Designing a minibinder against Rickettsia prowazekii RP573

The target was the uncharacterized protein RP573 from Rickettsia prowazekii.

Target sequence: MLKTVLVSFINLICALSYADQTTQNPNLTSVASNVDVASNQSDDLLPAEAAVHFVQPWARPTINVQGKVSNSAMYFTLINTRNKSYQLVNISSDKIGGIEIHQTINDQGVNKMVKVDYPFLISGNINVDFKPGSRHIMLYDPKVDLNAGDEFQITFFFDDNTQKIVNVKVANDNPYNKIGN

Starting binder: MKIEHSLTLGVSFLEEFEERLKDYEIEKKKPGYLKLSNEKTGEVFNFEFEIKKYKYGDGYEVTVKLNDKKQLDKLYEVFEDKGFDVQYSFKPIN

Predicted complex (target, then binder):
Amino acid sequence: MLKTVLVSFINLICALSYADQTTQNPNLTSVASNVDVASNQSDDLLPAEAAVHFVQPWARPTINVQGKVSNSAMYFTLINTRNKSYQLVNISSDKIGGIEIHQTINDQGVNKMVKVDYPFLISGNINVDFKPGSRHIMLYDPKVDLNAGDEFQITFFFDDNTQKIVNVKVANDNPYNKIGN
Amino acid sequence: MKIEHSLTLGVSFLEEFEERLKDYEIEKKKPGYLKLSNEKTGEVFNFEFEIKKYKYGDGYEVTVKLNDKKQLDKLYEVFEDKGFDVQYSFKPIN
Repeated sequence: MLKTVLVSFINLICALSYADQTTQNPNLTSVASNVDVASNQSDDLLPAEAAVHFVQPWARPTINVQGKVSNSAMYFTLINTRNKSYQLVNISSDKIGGIEIHQTINDQGVNKMVKVDYPFLISGNINVDFKPGSRHIMLYDPKVDLNAGDEFQITFFFDDNTQKIVNVKVANDNPYNKIGN
Repeated sequence: MKIEHSLTLGVSFLEEFEERLKDYEIEKKKPGYLKLSNEKTGEVFNFEFEIKKYKYGDGYEVTVKLNDKKQLDKLYEVFEDKGFDVQYSFKPIN
């Protein structure tokens, strides 16, 4: 079903106009120019919350062992469809004690999972997976059990003072992959 | 050139490892070595392991080494199916 829909511009292009000054002098003639300059820069002014997308977000369930609740992890596809970069400066949830971005780096042939510090740069025109075995959002110290079939909210904060609230499905495996088994 | 194959798992507390693997018998052969077995399926894994506490966070990193690549791949699937945050690591050895 998913087509490659890189939404380039909607038809926002207006005629490019140019205003020219004319003189109104008693010296015979004057030409007024009413040439307006239309801007097609509205896409570059979009706030992060309108341009950054967290597609198909899900998280693993927790387990509870004698009152200890395990950490969990969250996955999604991160998309920025604009040619402007955005910076992620914080992530929070009222259900989670601590939230970190983790990624795999290769250090002299050894893959290591490392914490990524804020700000996290979301480059223009990216499409990047946060999936098991690669980048993910680590969810430390959940304040409640997260059970398959639950949903909870997580908020992403950007350096332009906007935010995006994401509803996360809790599931044993990727709930957006409808494969029989 | 030789390649060292390993898996890395994140666990929040040590009992998580045992609970997620409760369908398996876990035998500590000697320090740093585990046998994981399931009589019903006939699965048997013998692997080297190391546990480190995370420096700046809660929880533990468990590194698992097993030289047989096919067995390591099966073990990866076991850990993934049991809900561990698991990843591969490959390191060349001179």

All structures and binding effects described here came from computation, not measurement.

The first candidate put serine in place of the binder's Val86 and asparagine in place of Pro92. Its predicted hold on the target was slightly stronger, and it became the reference. The starting binder had no reliable placement. Now Ser86 grazed target Gly133 and Asn92 grazed target Gly109, contacts too faint to explain the gain.

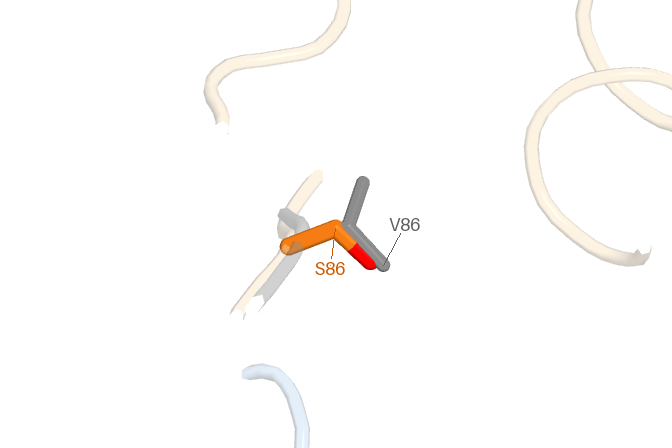
Serine in place of Val86, with the old binder laid onto the new pose; old side chains are gray, new ones orange and target residues blue, though none is near enough to draw here. In every panel, a dashed line is a polar contact in that particular model; the text goes by what most predictions agree on, which may be fewer bonds.

Bearing glutamate in place of Gly10, serine in place of Tyr54 and proline in place of Asp85, the binder was predicted to bind more strongly, and all three swaps were kept. The pose shifted. Pro85 gave up the aspartate's hydrogen bond to target His136 and rested on target Ala73 and Met138, a nonpolar patch suited to its ring. Glu10 also reached that methionine, while Ser54 left target Ala19 and Gln21 and only brushed target Tyr140. No swap could be credited alone.

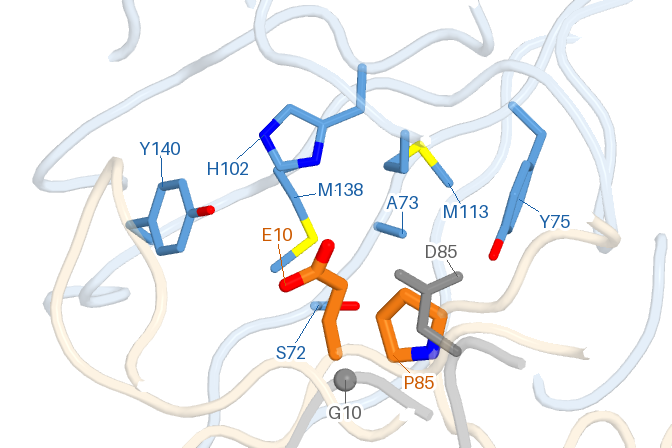
Proline in place of Asp85 and glutamate in place of Gly10, with target Ala73, His102 and Met138.

Isoleucine in place of Glu80 was expected to leave binding about unchanged, so the reference stayed. This position in the binder's second helix traded a salt bridge with target Arg60 for a backbone hydrogen bond to it, and still lay against target Pro132. The charge pair seemed dispensable.

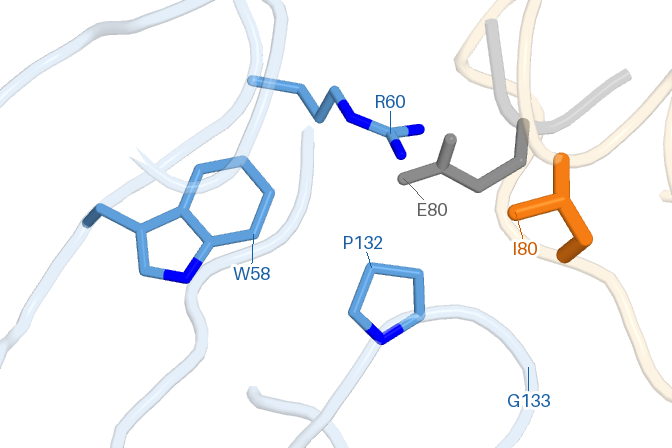
Isoleucine in place of Glu80, beside target Trp58, Arg60 and Pro132.

Isoleucine in place of Glu10 and lysine in place of Pro85 left the modelled binder about as potent as the reference, and were not adopted. The binder sat differently: both positions left target Met138, with Ile10 meeting target Ile63 and Lys85 meeting target Val65 and Gln66. The tie therefore said little about how these side chains suited the original patch.

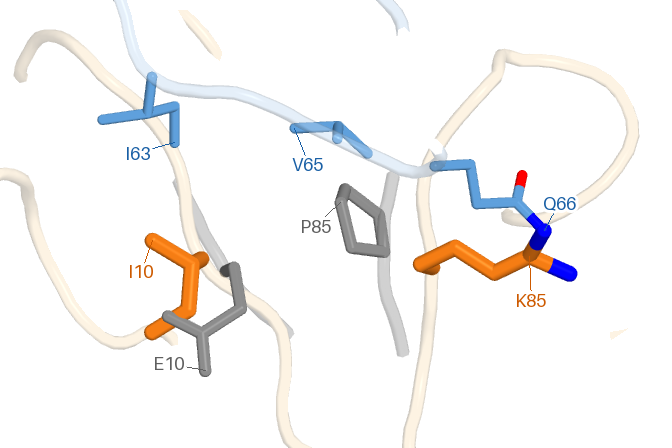
Lysine in place of Pro85 and isoleucine in place of Glu10, old binder overlaid on the new pose, with target Ile63, Val65 and Gln66.

Computationally, the candidate with leucine in place of Ser12, isoleucine in place of Arg20 and glutamate in place of Ser86 bound unfavorably compared with the reference. The old residues had hydrogen-bonded to the target's Asn71 backbone, Ser70 and Gly133 backbone, respectively. In the shifted pose these bonds were gone and the replacements made little or no contact. Any of the losses could have mattered.

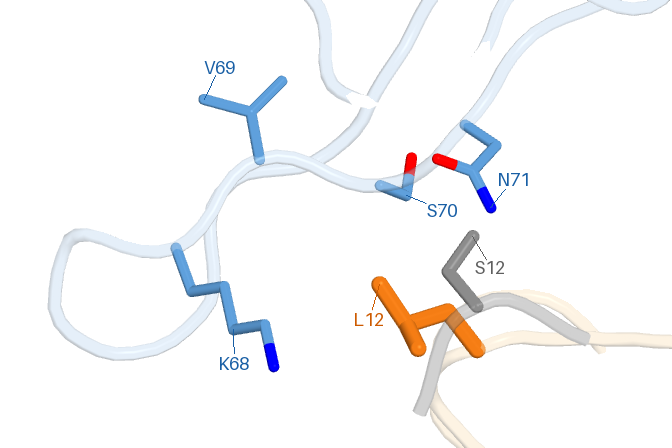
Leucine in place of Ser12, beside target Lys68 through Asn71.

For valine in place of Glu10 and tyrosine in place of both Phe13 and Arg20, the predicted binding outlook was negative. As the pose moved, position 10 went from target Met138 to Met113, and Tyr13 lost the packing against target Lys68 and Val69. Position 20 left target Ile63 and Ser70 for Arg60, and binder Glu15 lost its salt bridge to target Lys68. A looser grip on this target loop was a plausible cause.

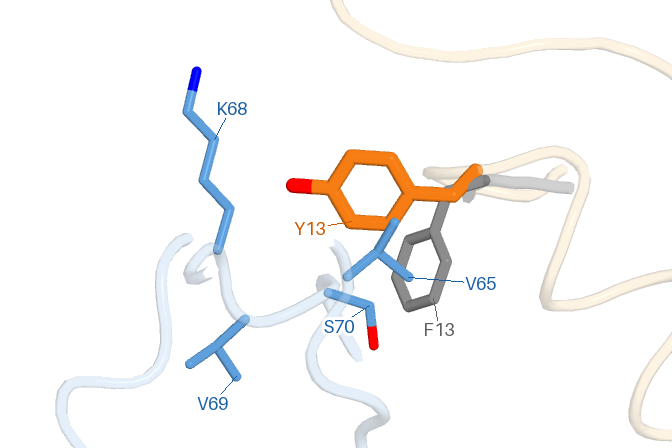
Tyrosine in place of Phe13, old binder overlaid on the new pose, with target Val65, Lys68, Val69 and Ser70.

With glutamine in place of Glu16 and methionine in place of Glu61, the binder's computed hold was far weaker, and it could not be placed reliably. Glu16, in the first helix, had lain against target Ile63 and Ser70, whereas Glu61 had no lasting target contact. Both swaps removed a negative charge, but their effects could not be separated.

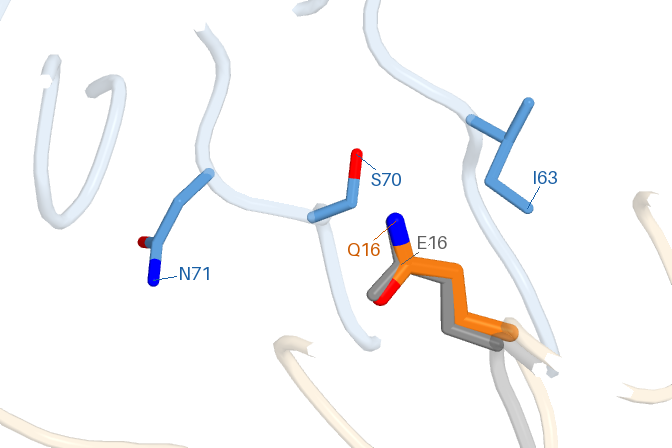
Glutamine in place of Glu16, with target Ile63, Ser70 and Asn71.

Bearing isoleucine in place of Lys29, valine in place of Ser86 and glycine in place of Gln87, the binder had about the same predicted strength, and the reference stood. Position 29 made no steady contact either way. Val86 lost the backbone bond with target Gly133, and Gly87 lost the glutamine's hydrogen bond to target Thr104 and most of its packing. New contacts, from binder Ser12 to target Asn71 and from binder Leu14 and Phe17 to target Phe9, may have compensated.

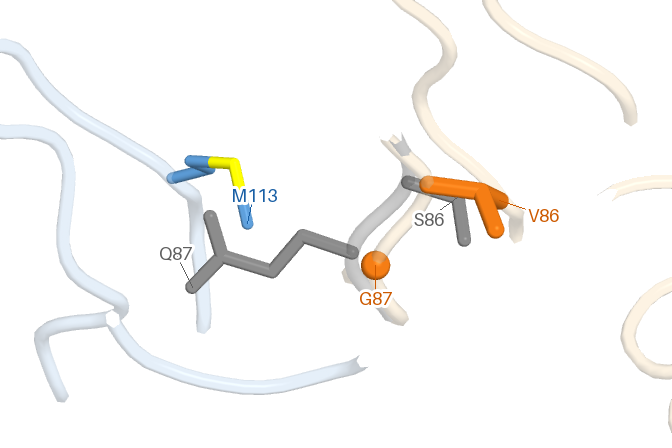
Glycine in place of Gln87 and valine in place of Ser86, old binder overlaid on the new pose, with target Met113.

Asparagine in place of Ser12 was expected to weaken binding. The serine, in a binder loop, had nestled against target Ser70 and Asn71 and hydrogen-bonded to the latter's backbone. With asparagine, no dependable pose emerged. Since asparagine is also polar, serine's small size probably mattered, a reading consistent with the earlier leucine candidate.

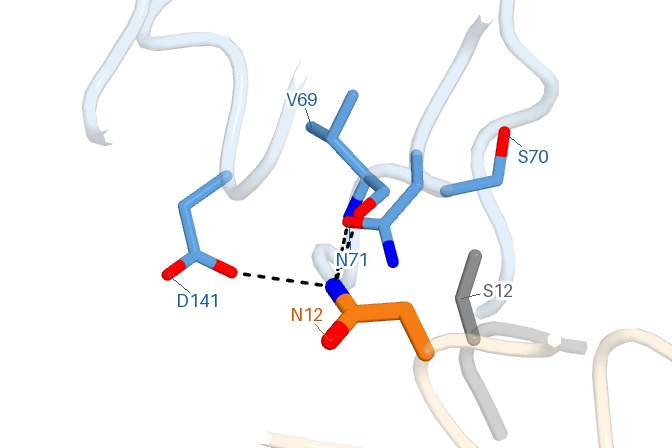
Asparagine in place of Ser12, with target Val69, Ser70, Asn71 and Asp141.

Threonine in place of Glu10, tryptophan in place of Phe13 and phenylalanine in place of Pro85 rendered the modelled binder far less potent than the reference. Its position became uncertain. Phe13 had fitted against target Val65 and Lys68 through Ser70, while Glu10 and Pro85 had shared target Met138. The larger rings may have crowded these sites, though no swap was isolated.

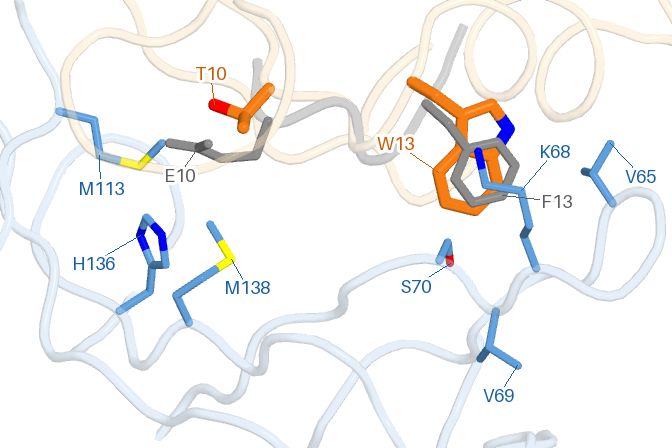
Tryptophan in place of Phe13 and threonine in place of Glu10, with target Val65, Lys68, Met113 and Met138.

Computationally, the binder carrying arginine in place of Lys2, tyrosine in place of Phe13 and glutamate in place of Gln87 bound comparably to the reference, which was retained. Position 2 stayed out of the interface. Tyr13 lost target Val69 but hydrogen-bonded to the backbone of target Lys68, whose salt bridge with binder Glu15 disappeared. Glu87 kept target Met113 but lost the bond to target Thr104. Gains and losses may have balanced.

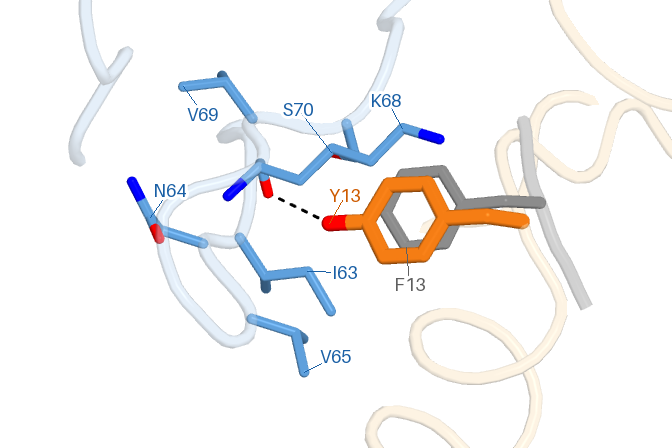
Tyrosine in place of Phe13, with target Val65, Lys68, Val69 and Ser70.

For valine in place of Ser86 alone, the predicted outlook was slightly positive, and this return to the starting residue became the reference. The backbone bond with target Gly133 faded to a light touch, while binder Gln87 gained a hydrogen bond to target His136. Valine favors strands and may have steadied this one, though the contacts did not clearly explain the gain. The result also suggested that serine had not driven the first candidate's improvement.

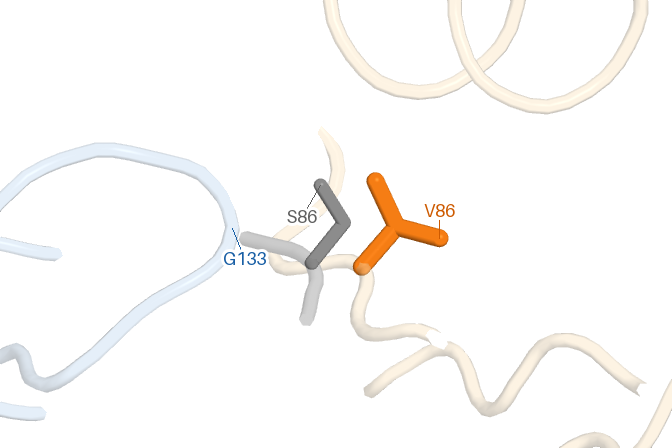
Valine in place of Ser86, beside target Gly133.

With asparagine in place of Asp58, serine in place of Gly59 and isoleucine in place of Glu80, the predicted hold was stronger, and this candidate became the reference. Asp58 had sat near target Asp141, so a neutral amide plausibly relieved repulsion. Ser59 skimmed target Asn71 and Tyr140. Ile80 lost the salt bridge to target Arg60 but kept the backbone bond and added packing on target Gly133. Elsewhere, binder Thr8, Glu10 and Tyr76 gained contacts with target Met113, His102 and Gly133, respectively. Ile80 alone had been neutral in an earlier reference, which pointed toward the loop swaps without proving their role.

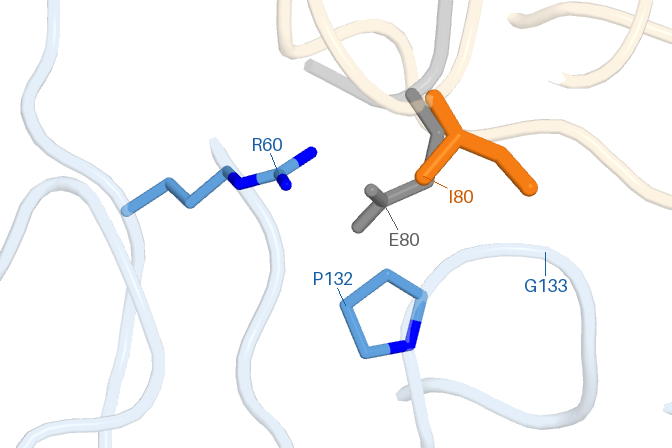
Isoleucine in place of Glu80, with target Arg60, Pro132 and Gly133.

Bearing arginine in place of Phe13, glutamate in place of Asn58 and leucine in place of Asn92, the binder was predicted to bind far less strongly. No trustworthy pose remained. Arginine may have put a positive charge where the ring had met target Lys68, and glutamate may have restored repulsion with target Asp141. Asn92 had only grazed target Gly109.

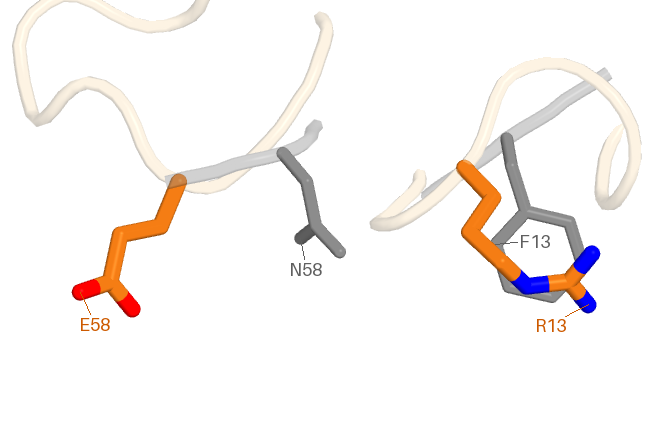
Arginine in place of Phe13 and glutamate in place of Asn58, old binder overlaid on the new pose, with no target residue near enough to draw.

Glutamate in place of Gln87, this time alone, was expected to weaken binding greatly. Yet Glu87 still hydrogen-bonded to target Thr104 and lay against target Met113 and Ser134. It lost packing on target Gln103 and His136 and gained a bond to the backbone of target Arg135. These changes hardly explained so large a drop. Partly burying a charge might have been costly, but any such cost depended on context, since an earlier combination had tolerated this swap.

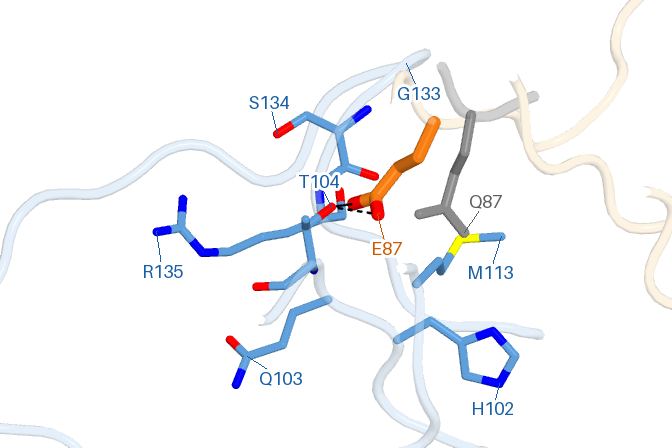
Glutamate in place of Gln87, with target Gln103, Thr104, Met113 and Arg135.

Arginine in place of Phe13, with glutamate in place of both Lys55 and Gln87, rendered the modelled binder far less potent than the reference. Its placement was unresolved. Lys55 had been near target Lys115, so reversing its charge could in principle have helped. Any benefit was hidden beside Glu87, already harmful alone in this reference, and the loss of the Phe13 ring.

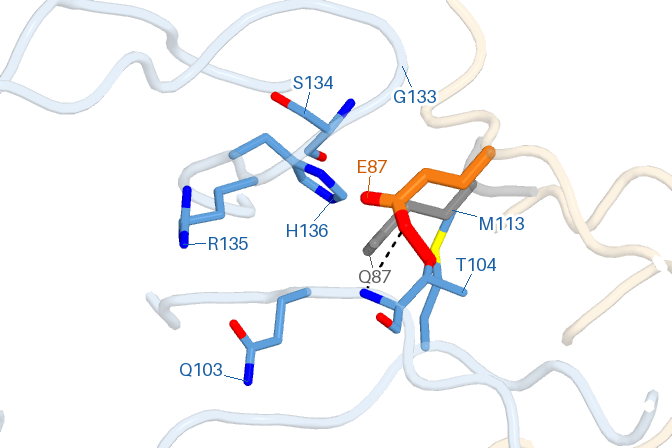
Glutamate in place of Gln87, with target Thr104, Met113, Ser134 and His136.

Computationally, the binder with tyrosine in place of Ser54 and proline in place of Tyr56 bound comparably to the reference and did not replace it. Where serine had only brushed target Tyr140, Tyr54 packed against it and hydrogen-bonded to target Glu100 and His102. Pro56 lay on target Glu100 and Tyr140 but lost the tyrosine's bonds to the backbone of target Gly97 and Gly98. One tyrosine may have made up for the other.

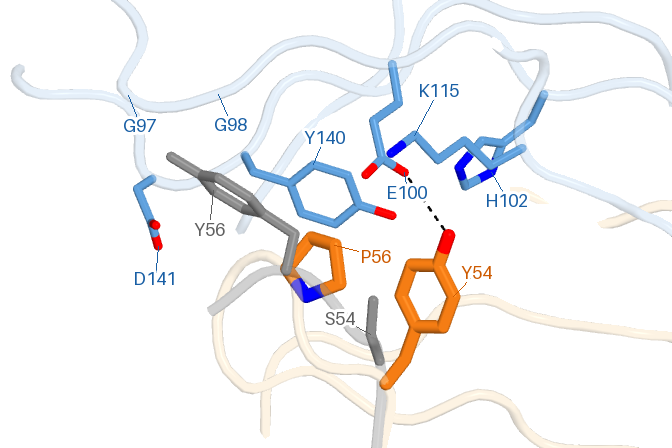
Proline in place of Tyr56 and tyrosine in place of Ser54, with target Gly97, Gly98, Glu100, His102 and Tyr140.

The best design overall was the thirteenth candidate, which differed from the start by Glu10, Ser54, Asn58, Ser59, Ile80, Pro85 and Asn92. It was predicted to bind far better than the start, with moderate confidence in its interface.

Final binder: MKIEHSLTLEVSFLEEFEERLKDYEIEKKKPGYLKLSNEKTGEVFNFEFEIKKSKYGNSYEVTVKLNDKKQLDKLYEVFIDKGFPVQYSFKNIN

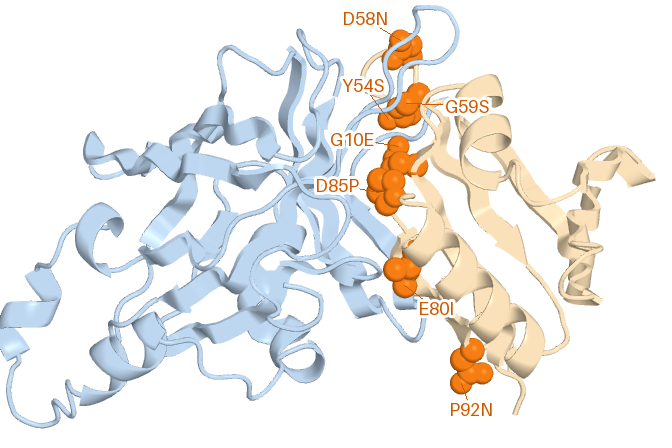
The whole final complex, target pale blue and binder pale orange, with side chains that differ from the start as orange spheres.

The predictions favored a close fit to the target loop from Ile63 to Asn71. On the binder, this meant a small hydrogen-bonding serine at 12 and phenylalanine at 13, where tyrosine was tolerated in one combination. Binder Glu15 paired with target Lys68, and binder Glu16, Glu19 and Arg20 gathered around target Ile63.

Across the target's strands, the favored binder placed Glu10 and a compact Pro85 on target Met138, and a neutral Gln87 against target Thr104 and Met113. Binder Val86 and Phe90 made backbone bonds with target Ser134 and Asn111, while binder Tyr76 and Ile80 met target Gly133. The predictions also favored a binder loop with a tyrosine near target Tyr140 and an uncharged residue at 58.

The clearest things to avoid, each predicted to harm binding on its own, were asparagine at binder position 12 and, in the final background, glutamate at 87. Leucine at 12, arginine or tryptophan at 13, replacements of Glu16 or Arg20, an acid at 58 and phenylalanine at 85 were also disfavored, though only ever alongside other swaps.